Side-chain substitutions at a minibinder's interface with a bacterial transcriptional regulator

The target is an anaerobic benzoate catabolism transcriptional regulator from Eubacteriales, or possibly one domain of it: MIVSEAKKIGMQIQIARKKRQLSQADLAQMVDLTPKYLSMIECGTKTPKLETLISIANALETDANSLLAGVLNTSSVVESAFFSDVIDKYQELSKRQQEKVLRLLNALITEELHEN

The starting design is a three-helix minibinder of 73 residues: SGAEEFEALLREGEELAKKMKDPEMREIAMDLIETIKEALAEAGENGENSEKFKALMERAERKMEILREMRAQ

The predicted pose of the binder on its target:
């Protein structure tokens, strides 16, 4: 695990927690962690597992992209996991809804290319 | 496969949207992509017959219409 990535994730968690005016103990209780373990996550000495990161994001009412600021455009296991989840949910749609999603994405790309 | 096509389109759509020159169009394009992701999450949790899923898909279509109108000017 690259230390700089864990530190970036921890920093974003701390920022989001402070915006909600929650103590580390408050957030730790909301997500069923000890305050010590949450402190280690915020300091970057421990990397949260995906389930823990999701719980923290939900408790802070923020999206995972905000918590992963600065790490999303690198090759990382966390980026692959979030993309894989979106793909899994797409595959569960009916063919009709899948086609609607693909048509929207194709139309958007067409407009983006023409804007350039 | 269909899943591979979806992944390719989503990645390309996000990459191109970030590079759009017009900031108003860029914001709407990024919002459209996020709305699609929200619709997928809703369908996974509550099914595609959810009224919220339907509303999110309609919202995405309206954002696409706005982009077309902005480009036409």
């Amino acid at each position: 695990m690259i230390v700089s990535e864990a530190k970036k994730i921890g920093m974003q968690i701390q920022i989001a927690r402070k915006k909600r005016q929650l103590s580390q103990a408050d957030l730790a209780q909301m997500v069923d962690l000890t305050p010590k373990y949450l402190s280690m996550i915020e300091c970057g000495t421990k990397t949260p597992k995906l389930e823990t990161l999701i719980s923290i994001a939900n408790a802070l009412e923020t999206d995972a992209n905000s918590l992963l600021a600065g790490v999303l455009n690198t090759s990382s296991v966390v980026e692959s996991a979030f993309f894989s989840d979106v793909i899994d949910k797409y595959q569960e749609l009916s063919k009709r809804q899948q086609e609607k999603v693909l048509r929207l994405l194709n139309a958007l790309i067409t407009e983006e290319l023409h804007e350039n | 496969s269909g899943a591979e096509e979806f992944e390719a389109l989503l990645r390309e759509g996000e990459e191109l949207a970030k590079k759009m020159k017009d900031p108003e169009m860029r914001e709407i394009a990024m919002d459209l992509i996020e709305t699609i992701k929200e619709a997928l999450a809703e369908a996974g949790e509550n099914g595609e017959n959810s009224e919220k899923f339907k509303a999110l898909m309609e919202r995405a279509e309206r954002k696409m219409e706005i982009l077309r109108e902005m480009r036409a000017q």

The site is largely helical. Binder helix 1 lies against target F83, I87, Y90, L105 and I109, while helices 2 and 3 cover target L93, L104 and L108. Polar residues flank this nonpolar surface, with target S94 and Q97 at one end and the acidic E111, E112 and E115 at the other.

Every structure and binding outcome here comes from computation, not experiment. Each variant is made from, and compared with, the best design so far, called the incumbent. Substituted residues always belong to the binder.

1. M20F, K21R and F53E alter both ends of the interface. M20 lies against target E112 and E115, the K21 backbone hydrogen-bonds to E115, and F53 covers target L93 and Q97. Taken together, the substitutions are predicted to disfavor binding. F20 and R21 preserve their predecessors' contacts, but E53 leaves L93 and only grazes Q97, suggesting that the cost lies in lost aromatic packing.

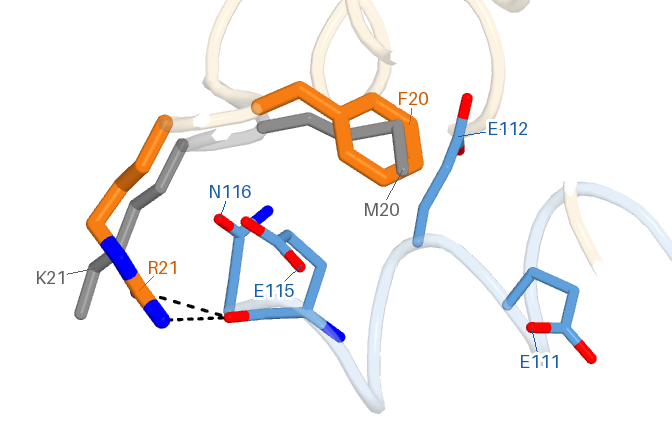
M20F and K21R beside target E111, E112, E115 and N116, with old side chains gray, new ones orange and target residues blue. Dashes in these pictures mark polar contacts in a single prediction; the text counts only contacts that most of the models share.

2. E7I, R11V and E48V replace charged residues. E7 touches target I87, R11 touches F83, and E48 hydrogen-bonds to target S94 and rests against Q97. Carrying these substitutions, the binder is expected to attach less firmly. I7 adds F83 and V11 retains it, but V48 meets only target L93. The added nonpolar contact probably fails to repay the lost hydrogen bonds.

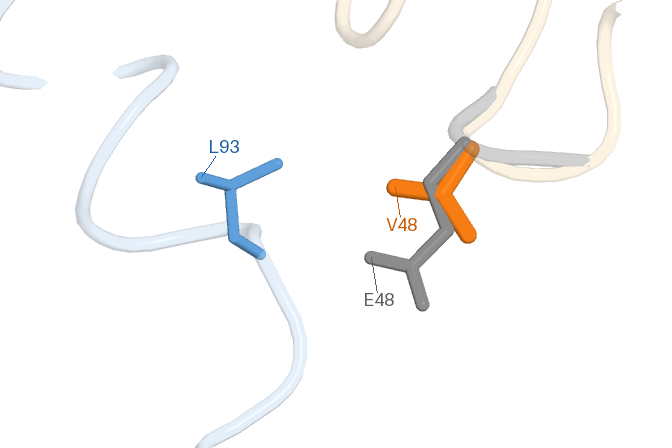
E48V beside target L93, with the old binder superimposed on the new pose.

3. K21E and D22L change residues whose backbones bond to target E115, while L32M and L40Y change leucines lying on target L108 and on Y90 and L93, respectively. Per the model, the set probably impairs recognition severely. No reliable pose emerges, so contacts cannot explain the result, although crowding by tyrosine at position 40 is one possibility.

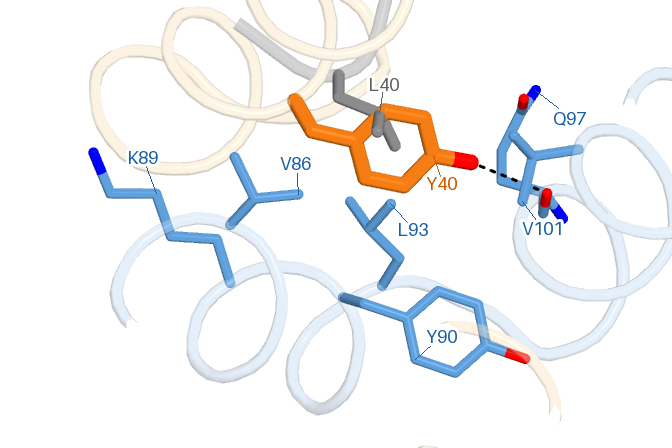
L40Y among target V86, K89, Y90, L93 and V101.

4. G13A, E14M and L16A fall in helix 1. G13 scarcely reaches target I109 and E112, E14 grazes F83, and L16 touches E112 and L113. The variant is predicted to associate more readily than the starting design and becomes the incumbent. A13 packs against target L105 and I109, M14 against F83, and A16 keeps E112, although the binder's A17 backbone loses its bond to E112. Better nonpolar packing and alanine's greater helix propensity than glycine may both contribute, but no substitution is isolated.

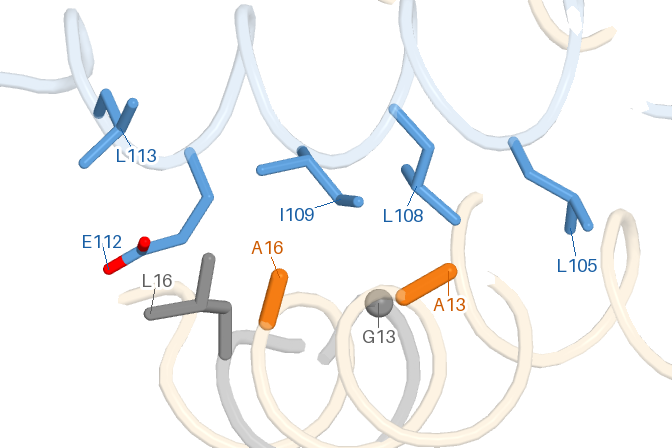
L16A and G13A beside target L105, L108, I109, E112 and L113.

5. K21Q, E48K, L67Y and R71N address the polar margins. K21 bonds to target E115 and N116, E48 bonds to S94, L67 grazes E111, and R71 forms a salt bridge with E111. Predicted binding trails that of the incumbent. Y67 packs against target L108 and E111, and N71 hydrogen-bonds to E111, but Q21 and K48 lack stable contacts. Loosening both loops and losing the salt bridge plausibly outweigh these gains.

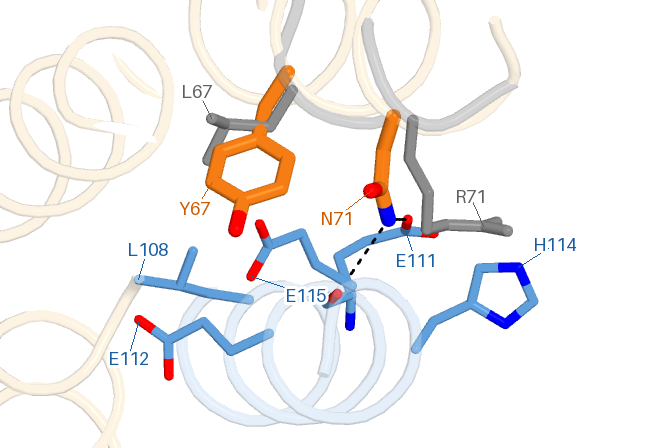
R71N and L67Y near target L108, E111, H114 and E115, with the old binder superimposed on the new pose.

6. This variant combines F6Y, M20V, L40F and G44K. F6 sits among target V86, I87, Y90, V101, L102 and L105, and M20 lies on the acidic end. L40 touches target K89, Y90 and L93, and G44 grazes K89 and E92. As a group, the substitutions are predicted to disfavor binding strongly. The pose is too uncertain to assign contacts, though a buried hydroxyl at position 6 or excess bulk at 40 could be responsible.

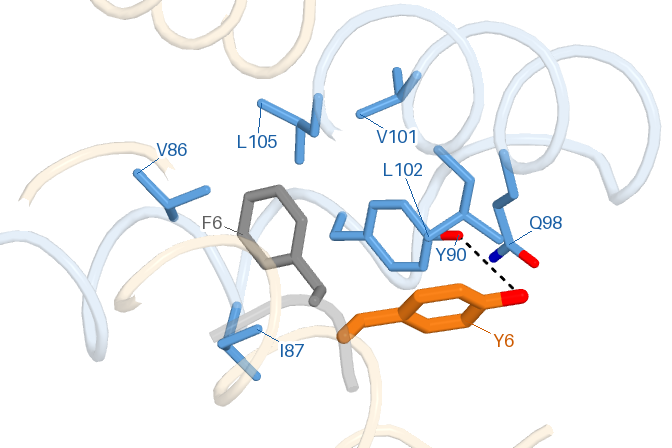
F6Y among target V86, I87, Y90, Q98, V101, L102 and L105.

7. F6Y now accompanies A13V, I33M and E61L. F6 occupies its nonpolar pocket, A13 meets target L105 and I109, I33 meets L108, and E61 meets L104. With these changes, the binder is expected to attach far less firmly. Again no dependable pose results. Suspicion falls on the shared tyrosine, since burying an unpaired hydroxyl is costly, but valine might also crowd position 13.

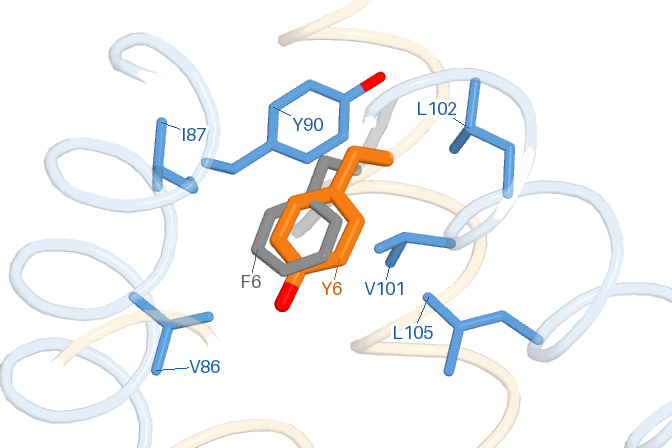
F6Y surrounded by target V86, I87, Y90, V101, L102 and L105.

8. L9F, I33V and L40P alter nonpolar contacts. L9 touches target L102, L105 and N106, I33 touches L108, and L40 touches K89, Y90 and L93. Per the model, recognition is probably greatly impaired. F9 adds target I109, V33 nearly loses L108, and P40 keeps the leucine's partners. Proline lacks the amide hydrogen used in helical bonding, so strain in helix 2 is a reasonable inference.

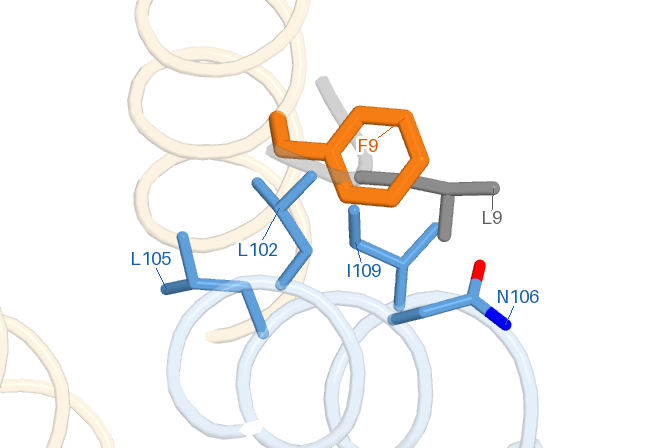
L9F beside target L102, L105, N106 and I109.

9. A3R, A16P and A43L replace alanines that respectively touch target Q91, touch E112 and graze L93. The variant is predicted to associate much less readily than the incumbent. R3 gains a salt bridge to target D88, L43 packs against K89 and L93, and P16 shifts from E112 to L113. Binder A13, K19 and M20 each lose a partner, consistent with proline distorting helix 1.

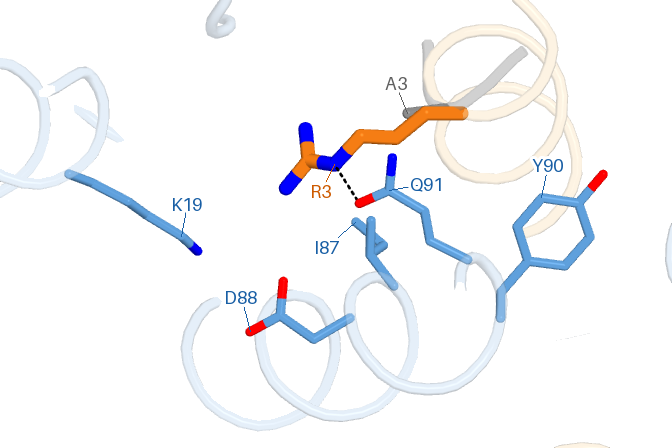
A3R near target I87, D88, Y90 and Q91, with the old binder superimposed on the new pose.

10. A3I, E7D and A16H change residues lying against target Q91, I87 and E112, respectively. Computed binding falls behind that of the incumbent. I3 and D7 keep those partners, whereas H16 moves to target I109, and binder A13, K19 and M20 lose the same contacts as in the preceding variant. Histidine may be too large to let helix 1 sit as it does with alanine.

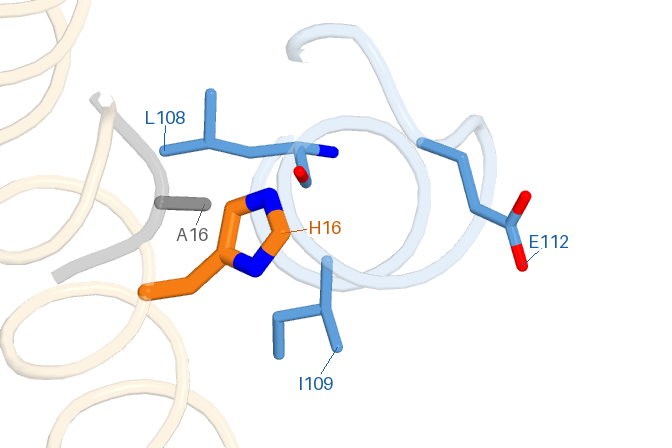
A16H beside target L108, I109 and E112.

11. This variant introduces D22N, L32M, K37I and M64L. The D22 backbone bonds to target E115, L32 touches L108, K37 touches F82, and M64 spans L104, A107, L108 and E111. Taken together, the substitutions are predicted to favor binding, and all pass into the new incumbent. N22 keeps the backbone bond, M32 adds target L104, I37 moves to target L50, and binder R68 gains a salt bridge to E111. L64 retains only A107, so the benefit may arise from extended packing along helix 2, though individual effects cannot be separated.

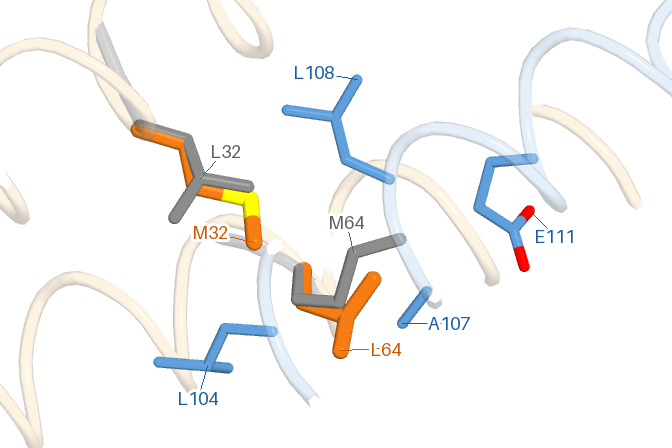
M64L and L32M beside target L104, A107, L108 and E111, with the old binder superimposed on the new pose.

12. M20K, K21H and F53Q act on both ends of the site. M20 touches target E111, E112 and E115, K21 bonds to E115 and N116, and F53 covers L93 and Q97. Carrying this set, the binder is expected to attach less firmly. K20 forms salt bridges with E112 and E115, but H21 loses the hydrogen bonds and Q53 only brushes Q97. Charge pairing apparently does not make up for those losses.

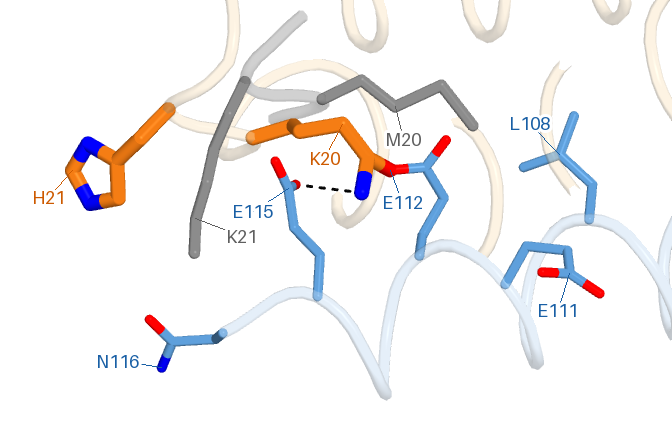
M20K and K21H near target E111, E112, E115 and N116.

13. A60K, L64M, L67A and R71Y lie in helix 3. A60 grazes target L104, L64 touches A107, L67 grazes E111, and R71 pairs with the charge of E111. Per the model, the combination probably impairs recognition severely. K60 packs against L104, M64 regains target L108 and E111, A67 disengages, and Y71 bonds to the backbone of target H114 and E115. Losing the salt bridge may matter, but the contacts do not readily explain so large a decline.

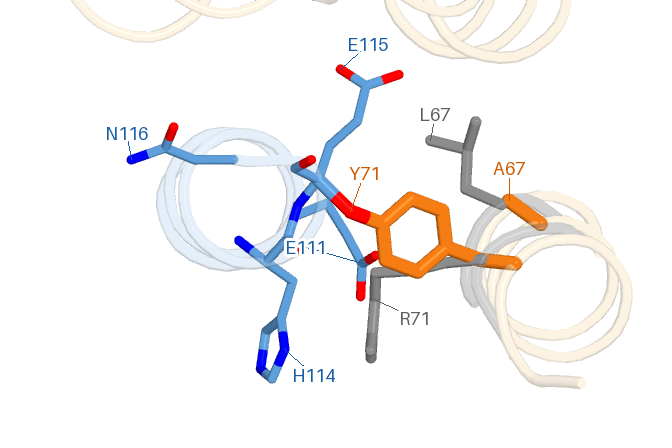
R71Y and L67A beside target E111, H114, E115 and N116.

14. L9F, M32L, A41L and E61D involve all three helices. L9 touches target L102, L105 and N106, M32 spans L104 and L108, A41 meets target L50, E51 and K89, and E61 touches L104. The variant is predicted to associate less readily than the incumbent. F9 adds target I109, but L32 keeps only L108, L41 keeps only L50, and D61 hardly reaches L104. Weaker coverage from positions 32 and 61 may contribute, although binder L64 now touches L104.

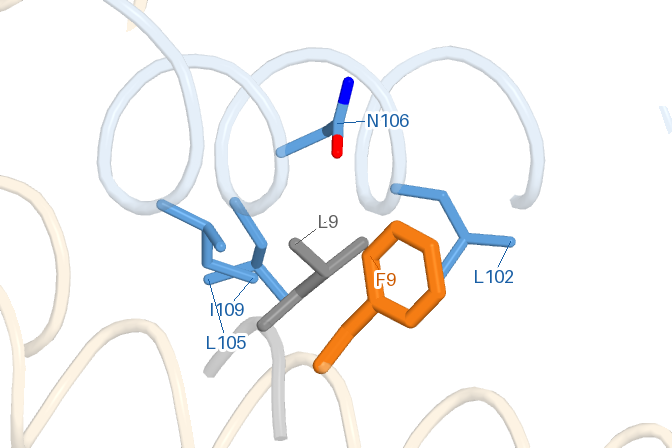
L9F against target L102, L105, N106 and I109.

15. This variant carries K19N, M32W, L40V and E48S. Binder K19 touches target E112, M32 spans L104 and L108, L40 meets K89, Y90 and L93, and E48 bonds to S94. Predicted binding trails far behind that of the incumbent. W32 adds target A107 and V40 adds V101, while the shorter N19 and S48 scarcely reach the target. Loss of the S94 bonds is a likely factor, perhaps compounded by valine's poorer helix propensity.

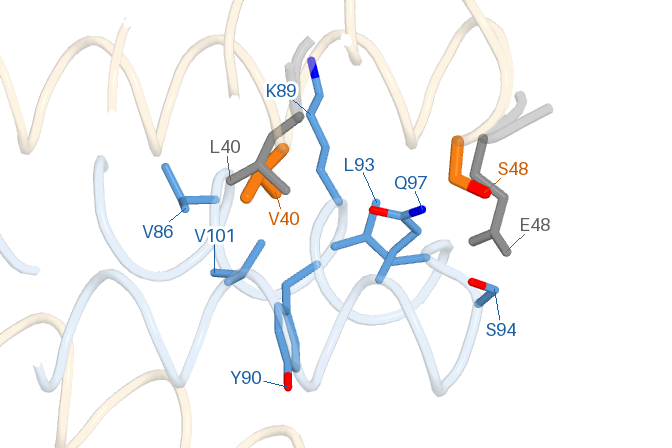
L40V and E48S among target K89, Y90, L93, S94, Q97 and V101.

16. K21Y and M25H replace residues contacting target E115, while M32A and I37Y replace those on target L104 and L108 and on target L50, respectively. As a group, they are predicted to disfavor binding. Y37 keeps L50, but Y21, H25 and A32 make no persistent contact. The binder probably suffers both at the acidic end and over the central leucines, which alanine is too short to reach.

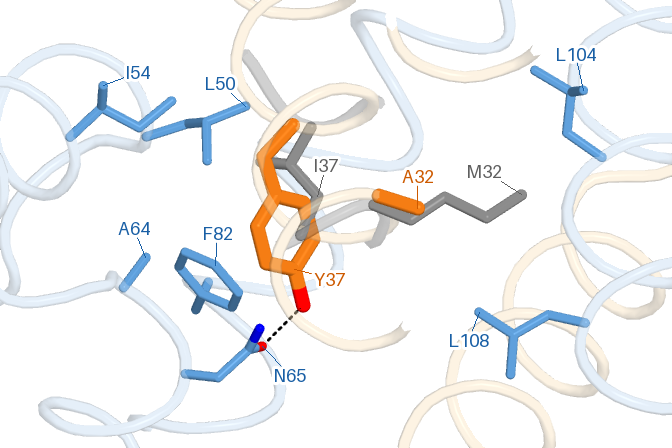
I37Y and M32A near target L50, I54, F82, L104 and L108.

17. M14R, I37M and E61Q change one residue in each helix. M14 touches target L72 and F83, I37 touches target L50, and E61 touches L104. So substituted, the binder is expected to attach less firmly. R14 keeps F83 and forms a salt bridge with target E79, M37 turns to target F82 and V86, and Q61 only skims L104. The nonpolar contacts surrendered may be worth more than their replacements.

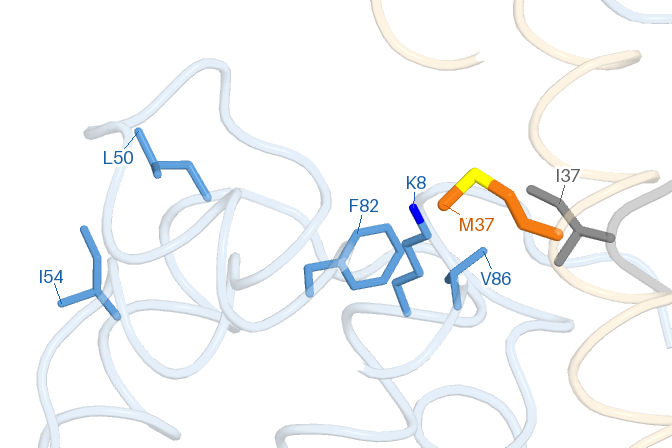
I37M near target L50, I54, F82 and V86.

18. This variant combines K18L, E48R and A60G. K18 brushes target N65 and L72, E48 bonds to S94, and A60 grazes L104. Per the model, the set probably impairs recognition. L18 packs against target N65 and L68, G60 remains marginal, and R48 holds no steady contact. Binder G47 gains backbone bonds to target E92 and Q97, but these may not offset the lost glutamate and a helix-weakening glycine.

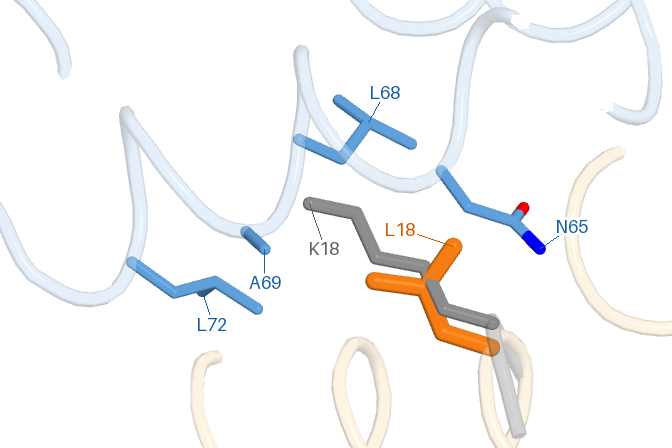
K18L beside target N65, L68, A69 and L72, with the old binder superimposed on the new pose.

The best design overall is variant 11, which carries G13A, E14M, L16A, D22N, L32M, K37I and M64L. Its interface is modelled with confidence, and its predicted binding is far better than that of the starting design.

Its sequence is: SGAEEFEALLREAMEAAKKMKNPEMREIAMDMIETIIEALAEAGENGENSEKFKALMERAERKLEILREMRAQ

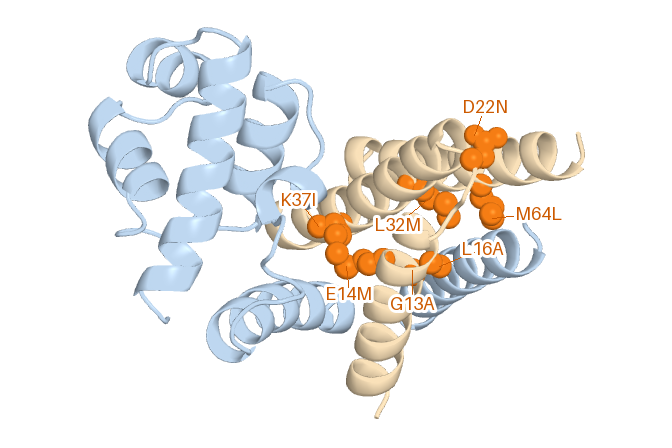
The whole final complex, with the target pale blue, the binder pale orange and side chains that differ from the start as orange spheres.

Because substitutions always come in groups, the preferences of single positions remain inferences. On helix 1, the predictions favor phenylalanine at binder position 6 in the pocket around target Y90, leucines at 9 and 10 on target L105, small alanines at 13 and 16 against target I109, and methionine at 14 on target L72 and F83. On the other helices they favor nonpolar side chains of suitable reach, with M32 across target L104 and L108, I37 on target L50, and L40 and F53 around target L93.

At the margins, the predictions favor glutamate at binder position 48 bonded to target S94, a loop at 20 to 22 that holds its backbone against target E115, and arginines at 68 and 71 paired with target E111. They disfavor designs with proline in the interface helices, tyrosine at 6, aromatic residues at 40, polar residues at 53, or replacements for E48. A new salt bridge or extra packing elsewhere is not predicted to rescue a design that gives up these features.